Interviewer: A tryptophan in a loop, with arginines all around, marks this site on a peptidoglycan endopeptidase from Pseudomonadaceae.

The target sequence is: MIDRAMNALGTPYRWGGSSPRHGFDCSGLVQYAFKTQDDLELPRTSRALSRVDAPSVKRSELQPGDLLFFRIRSRSVDHVAIYIGEGRFIHAPRRGTTVRIDRLNDAYWQRHFQLAKRVVSEA

The starting minibinder, of 69 residues, is: REEYGETFDAEILKDFLEFLADMAKHKSKEEVLAFIDKLFNEKIKDAGSEEYLNQLLEGHVKSREFVNQ

Co-folded model of the target and the binder:
């Protein structure tokens, strides 16, 4: 899944999009990246993704492929990203941007961070 | 200036209608309407604020009207 997400770098943000041809919104990128995971059916929205029956992950234990959830404008989760290691994550941030890499130590993202989940086992 | 997080304002609606127009070059009207209905229903179900919910409800109607004209 990390390779698919990385290949999406530079693709324009598109609300409702889940493909490189049309663009991605935040959860649409997750759908695309994880499409090759057999037996894994992920919900379409960031809020639903944050509620999946999967282990929560401590920030100190993040590994590539973990989902990071943020609360920016709503009372609950409204943004999701894919952790890619070394304090970095890939996401489709908002209209007017492209799929890009940001850092969890950036004050903005750190302030809005809510939780992380591991939806695929690395065992 | 737009912020991150859940929003479906007039700018996003305009972008989405352009997306639908592009999709319609390769898909039937019925296929595009089904895509609209599935997508908006998923987003509406989990909308995290009343403002976003209202934007989505209006956007759903306008998107269907755009395709049906």
């Amino acid at each position: 899944m990390i390779d698919r997400a990385m290949n999406a770098l530079g693709t324009p943000y598109r609300w409702g999009g889940s493909s490189p041809r049309h663009g991605f919104d935040c959860s649409g990128l997750v759908q695309y990246a994880f499409k090759t995971q057999d037996d894994l059916e992920l919900p379409r929205t960031s809020r639903a993704l944050s509620r999946v029956d999967a282990p929560s992950v401590k920030r100190s234990e993040l590994q590539p492929g973990d989902l990071l959830f943020f609360r920016i404008r709503s009372r609950s989760v409204d943004h999701v990203a894919i952790y890619i290691g070394e304090g970095r994550f890939i996401h489709a941030p908002r209209r007017g941007t492209t799929v890009r890499i940001d850092r969890l130590n950036d004050a903005y993202w750190q302030r809005h961070f809510q939780l992380a989940k591991r939806v695929v086992s690395e065992a | 200036r737009e912020e991150y997080g859940e929003t479906f304002d007039a700018e996003i609606l305009k972008d989405f209608l352009e997306f639908l127009a592009d999709m319609a070059k390769h898909k039937s009207k019925e296929e595009v309407l089904a895509f609209i209905d599935k997508l908006f229903n998923e987003k509406i179900k989990d909308a995290g604020s009343e403002e976003y919910l209202n934007q989505l409800l209006e956007g759903h109607v306008k998107s269907r009207e755009f395709v049906n004209q």

How do they meet?

Designer: All structures and binding outcomes here are computed, and none is measured. The binder's Phe8, Ile12, Phe16, Leu39, Phe40 and Leu56 surround the target's Trp15. Binder Tyr4 lies against a separate patch, and several acidic side chains pair with target arginines.

Interviewer: How does the binder mutant Gly5Glu/Gly48Arg stack up against the starting design?

Designer: Behind it, in predicted binding. Both loop glycines only graze the target. Glu5 adds little contact, Arg48 brings positive charge against target Arg47, and binder Tyr4 loses its hydrogen bond to target Arg100. Repulsion may contribute, but either replacement could be responsible.

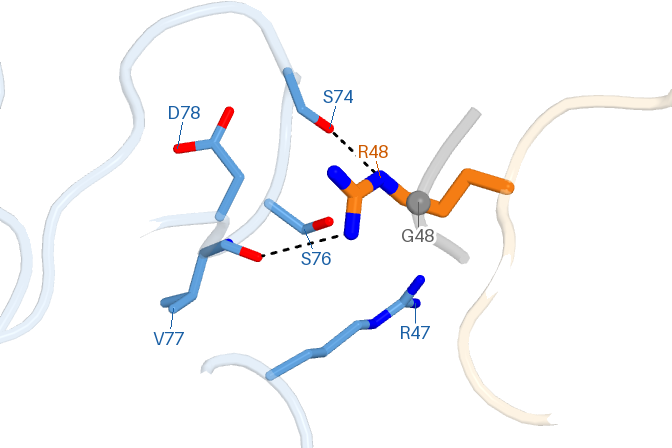
Gly48Arg near target Arg47, Ser74 and Asp78, with the old side chain gray, the new one orange and target residues blue. In every panel, a dashed line is a polar contact in that particular model; the text goes by what most predictions agree on, which may be fewer bonds.

Interviewer: Assume Phe8Tyr is introduced. Is binding predicted to drop?

Designer: Yes, sharply. Phe8 reaches from a binder loop to target Trp15, and with tyrosine no reliable binding arrangement emerges. The added hydroxyl may be hard to accommodate in that hydrophobic cluster.

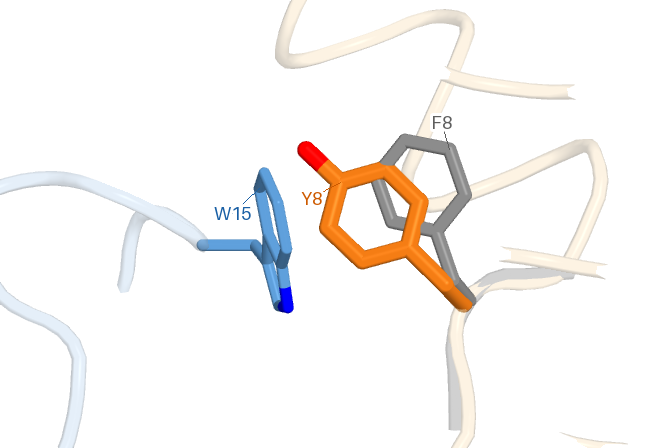
Phe8Tyr laid onto the earlier design's pose, beside target Trp15.

Interviewer: After His60Arg, does the binder attach better than before?

Designer: Yes, it is predicted to attach better, and this becomes the running best. Neither residue at this position in the third helix keeps steady contact with the target, so the contacts don't explain the gain.

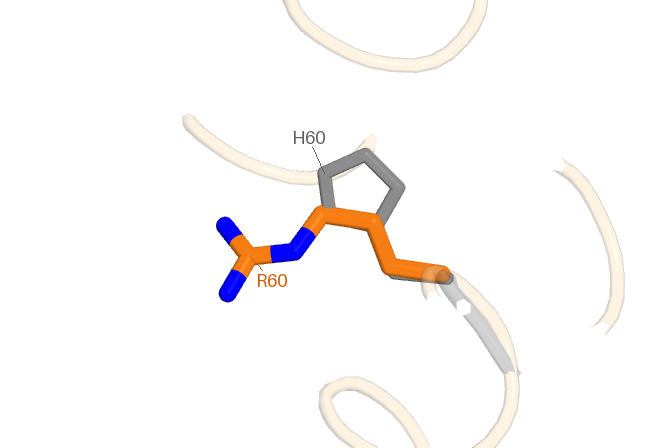
His60Arg, with no target residue close enough to be drawn.

Interviewer: If we make Tyr4Trp/Asp46Arg, do we lose affinity?

Designer: Yes, predicted affinity falls. Tyr4 nestles among target Ile72, Pro93, Tyr108 and Trp109, while Asp46, in the second helix, hydrogen-bonds to target Thr45 and pairs with Arg51. The mutant sits differently, with Trp4 against target Gly96 and Arg46 hardly engaged. Both anchors are lost together, so neither replacement takes the blame alone.

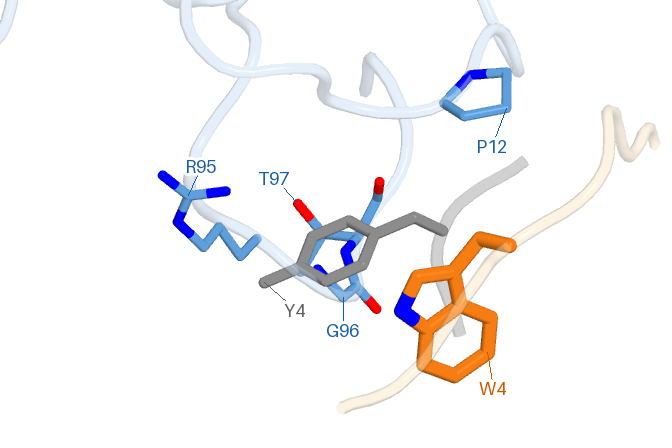
Tyr4Trp near target Pro12, Arg95 and Gly96, with the old binder laid onto the new pose.

Interviewer: Does Leu56Ala compromise recognition of the target?

Designer: Yes, severely, in the prediction. Leu56 extends from the third helix to target Trp15, and the mutant has no dependable placement. Alanine is probably too short to complete the pocket around that ring.

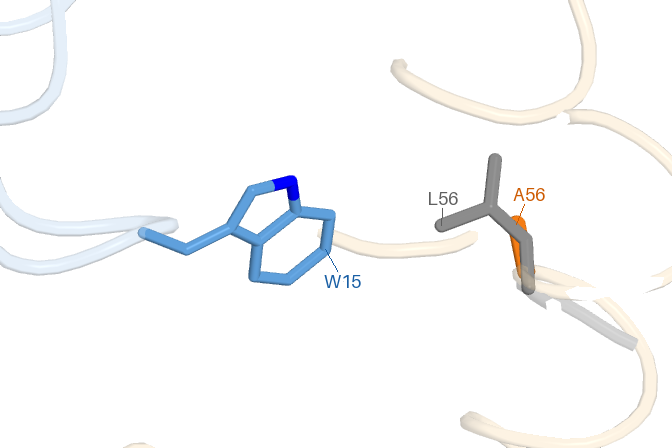
Leu56Ala beside target Trp15.

Interviewer: True or false: Asp46Ile boosts affinity.

Designer: False; predicted affinity drops steeply. Asp46 hydrogen-bonds with target Thr45 and Arg47 and forms a salt bridge with Arg51. Isoleucine's side chain offers neither charge nor hydrogen bonds, which may be why no convincing complex forms.

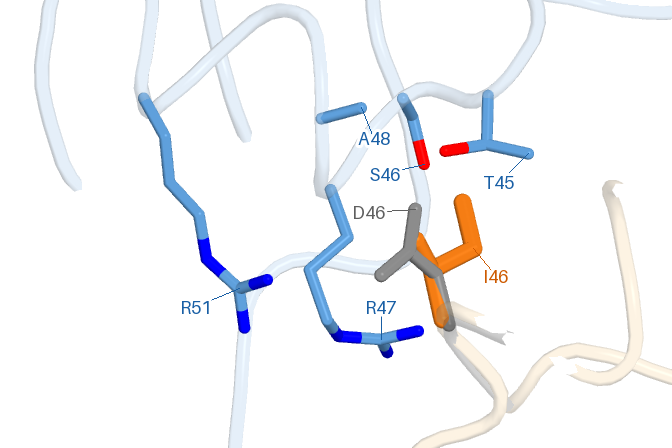
Asp46Ile laid onto the earlier design's pose, near target Thr45, Arg47 and Arg51.

Interviewer: How does Glu6Leu compare with the running best on binding?

Designer: It is predicted to fall behind. In the binder's opening loop, Glu6 forms a salt bridge with target Arg47, though it also lies near the target's acidic Asp78. With leucine, the binder shifts and this residue meets target Thr11. The charge pair may help hold the loop in place.

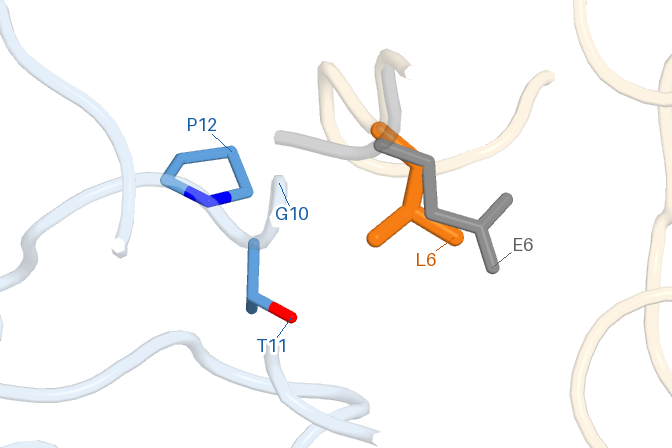
Glu6Leu near target Gly10, Thr11 and Pro12, with the old binder laid onto the new pose.

Interviewer: Suppose Glu3Trp is introduced. Is binding expected to drop?

Designer: Yes, it is expected to drop. Glu3 makes a backbone hydrogen bond to target Arg73. Trp3 instead enters the target patch around Ile72, Pro93 and Trp109, and binder Tyr4 loses contact with Ile72 and Pro93. The new ring seems to compete with its neighbour for an occupied site.

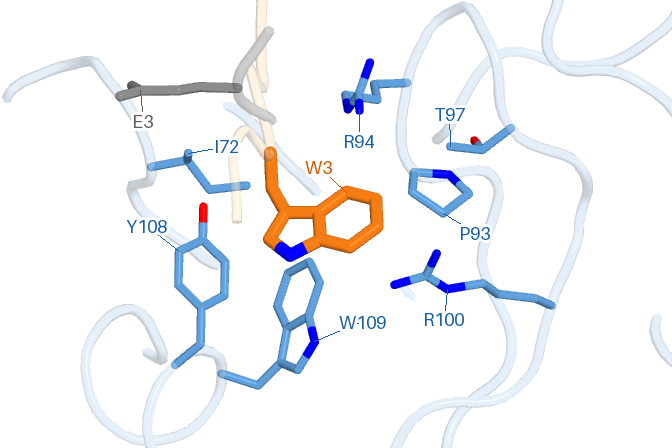
Glu3Trp among target Ile72, Pro93, Tyr108 and Trp109.

Interviewer: Does the binder hold on better after Leu56Trp?

Designer: No, it is predicted to hold far less well. Leucine's contact with target Trp15 gives way to an uncertain placement of the whole binder. Since alanine also fares badly, this position seems to need a particular size, and tryptophan probably crowds the pocket.

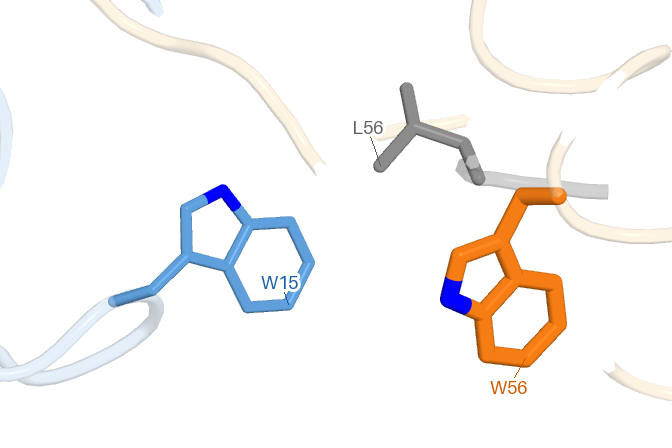
Leu56Trp beside target Trp15.

Interviewer: If we make Gly5Met, does it cost affinity?

Designer: Yes, a great deal of predicted affinity. Where glycine only brushes the surface, methionine rests against target Arg73. Binder Glu3 and Tyr4 lose their backbone hydrogen bonds to that arginine, and Tyr4 loses its bond to target Arg100. Glycine's small size and flexibility may let the loop sit properly.

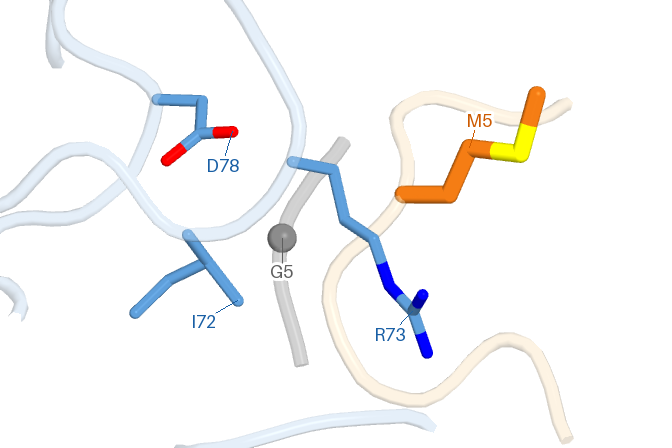
Gly5Met near target Ile72, Arg73 and Asp78.

Interviewer: Does Asp15Glu impair recognition?

Designer: No, modelled recognition is about the same, and the running best keeps aspartate. Either acid reaches from the first helix to form a salt bridge with target Arg95. Glutamate also leans against that arginine, without evident benefit.

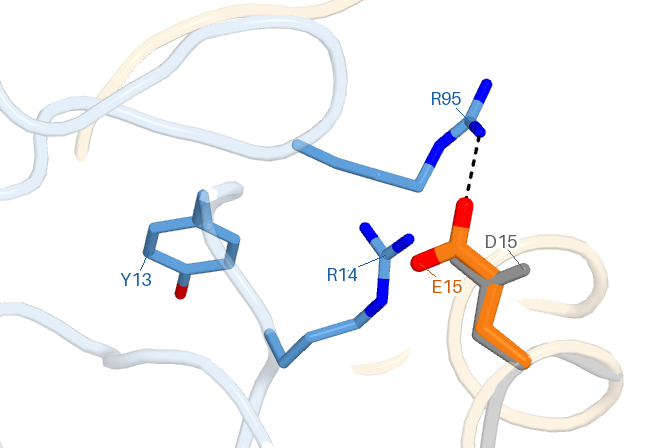
Asp15Glu near target Tyr13, Arg14 and Arg95.

Interviewer: True or false: Asp15Tyr raises affinity.

Designer: False; computed affinity goes far down, and the binder finds no clear position. Tyrosine cannot keep the salt bridge to target Arg95. As glutamate is tolerated, lost charge is a plausible cause, though the ring's bulk could also matter.

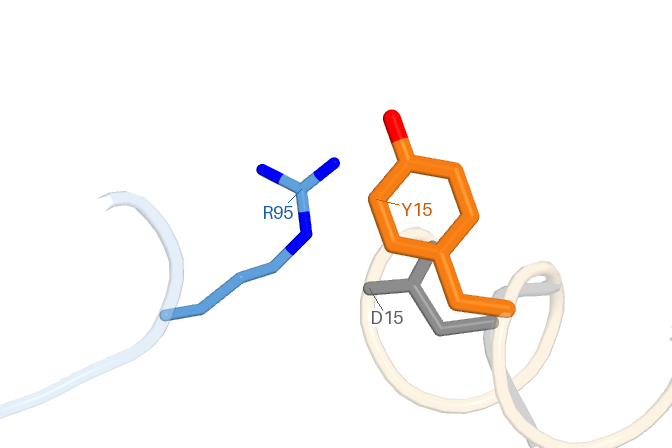
Asp15Tyr laid onto the earlier design's pose, beside target Arg95.

Interviewer: Where does Ala47Gln stand against the running best?

Designer: Far behind on predicted binding. The binder's loop alanine only skims target Arg47, yet the mutant cannot be placed with confidence. Space may be tight, but so light a contact doesn't explain the loss.

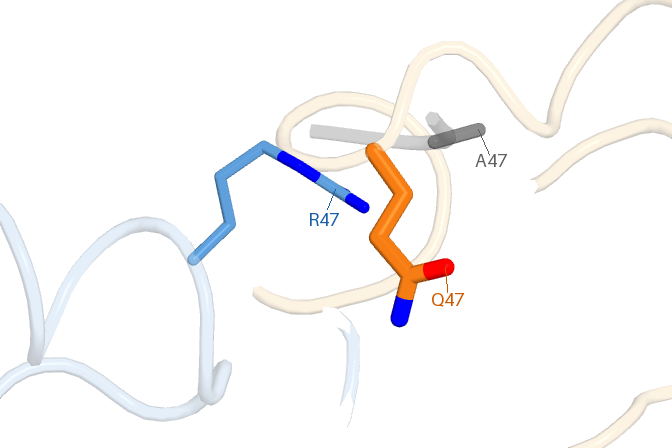
Ala47Gln laid onto the earlier design's pose, beside target Arg47.

Interviewer: Assume we introduce Phe19Met. Is binding predicted to drop?

Designer: No, it is predicted to rise, and Met19 joins Arg60 in the running best. Phe19, in the first helix, contacts target His22. Methionine keeps that contact and also reaches target Arg14, while binder Met23 now meets His22. A flexible chain may fit this surface better, even though binder Glu3 loses its backbone bond to target Arg73.

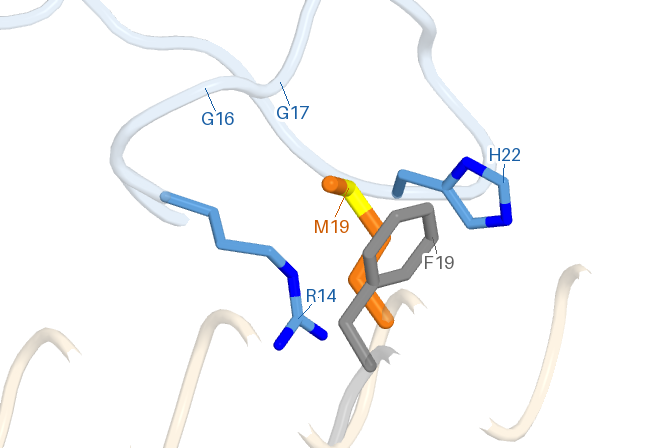
Phe19Met near target Arg14, Gly16, Gly17 and His22.

Interviewer: With Gly5Tyr/Asp22Trp, does the binder attach better?

Designer: No, it is predicted to attach less well. Tyr5 gains a hydrogen bond to target Arg73. Trp22 lies against target Arg21 and His22, but gives up aspartate's salt bridge to the former and hydrogen bond to the latter. Binder His26 also loses its bond to Arg21. Those polar losses may matter, though the replacements cannot be judged separately.

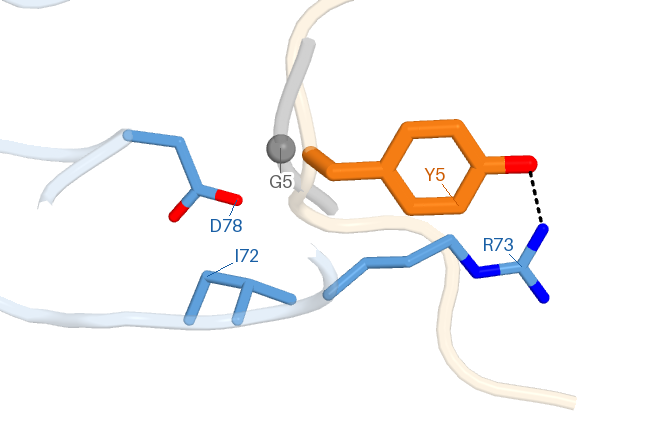
Gly5Tyr near target Ile72, Arg73 and Asp78.

Interviewer: If we make Asp15Gly, do we lose affinity?

Designer: Yes, predicted affinity falls heavily, with no trustworthy bound arrangement. In the running best, Asp15 pairs with target Arg95 and makes a backbone hydrogen bond to target Arg14. Glycine, like tyrosine, removes the charge, and it may also loosen the helix.

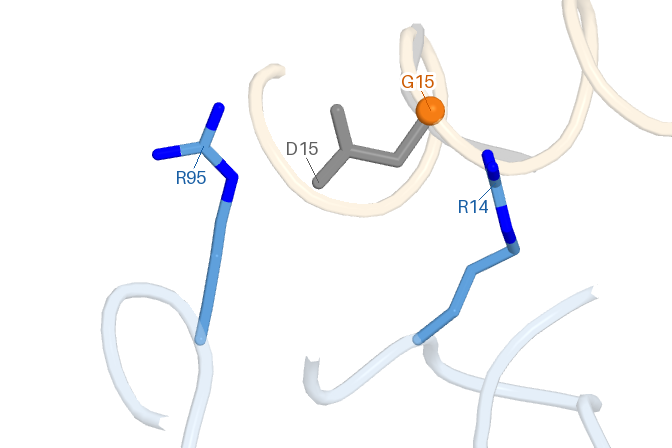
Asp15Gly laid onto the earlier design's pose, near target Arg14 and Arg95.

Interviewer: Does Glu2Pro/Ile12Asp compromise recognition?

Designer: No, predicted recognition improves, and both replacements enter the running best. Glu2 has no steady contact by now, whereas Pro2 rests on target Arg94 and makes a backbone hydrogen bond to it. Ile12 touches target Trp15 and Arg95; Asp12 leaves the tryptophan and forms a salt bridge with Arg95, as binder Asp15 loses its own. Binder Glu3 also regains its bond to target Arg73. A better-seated loop, the new charge pair or both could account for the gain.

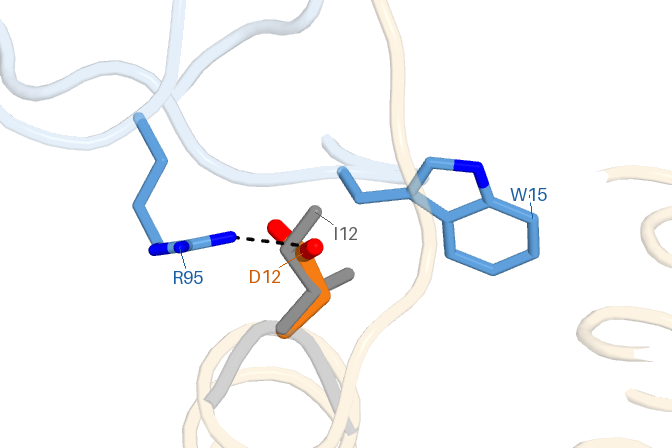
Ile12Asp near target Trp15 and Arg95.

Interviewer: True or false: Asp46Lys increases affinity.

Designer: False; predicted affinity goes down. Asp46 here touches target Thr45 and Arg47, with a hydrogen bond to the threonine. Lysine lies against target Thr45 and Ala48 without that bond and brings positive charge near Arg51. As with the other replacements at this position, the basic patch seems to prefer aspartate.

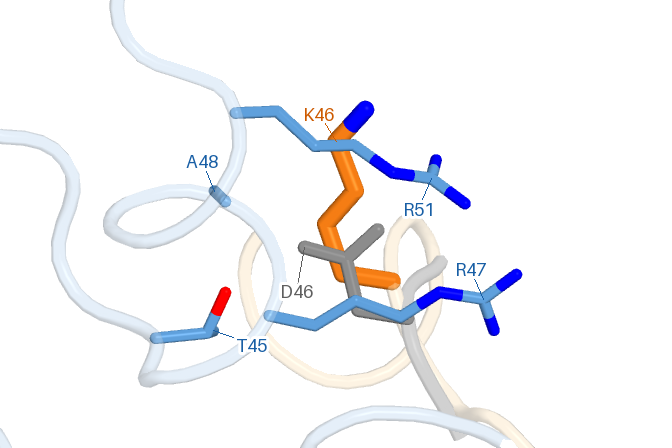
Asp46Lys near target Thr45, Arg47, Ala48 and Arg51.

Interviewer: Which design comes out best overall?

Designer: The one carrying Glu2Pro/Ile12Asp/Phe19Met/His60Arg. It is predicted to bind far better than the start, with a confidently modelled interface.

Its sequence is: RPEYGETFDAEDLKDFLEMLADMAKHKSKEEVLAFIDKLFNEKIKDAGSEEYLNQLLEGRVKSREFVNQ

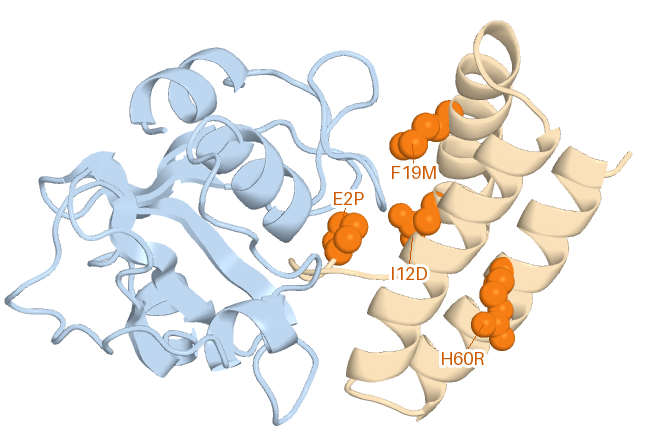
The whole final complex, with the target pale blue, the binder pale orange and the side chains that differ from the start as orange spheres.

Interviewer: What does this target want from a binder?

Designer: The predictions favor a closely fitted hydrophobic pocket for target Trp15, built from binder Phe8, Phe16, Leu39, Phe40 and Leu56, with a hydrogen bond from Tyr52. They disfavor an added hydroxyl at position 8, and a much smaller or larger residue at 56.

Around that pocket, they favor acids facing the target's arginines: binder Asp9, Glu11 and Asp12 at Arg95, binder Asp22 at Arg21, and binder Asp46 beside Thr45 and Arg47. Binder position 15 does best with an acid, at least before Asp12 arrives. Glutamate is preferred to leucine at 6, and methionine to phenylalanine at 19. Arg60 and a small Ala47 are favored for reasons the contacts leave open.

In the binder's opening loop, they favor Tyr4 seated against target Ile72, Pro93, Tyr108 and Trp109, with glycine kept at position 5. The changes to avoid, on these predictions, are a competing ring at binder position 3, extra bulk at 5, and positive charge pointed at the target's Arg47 and Arg51.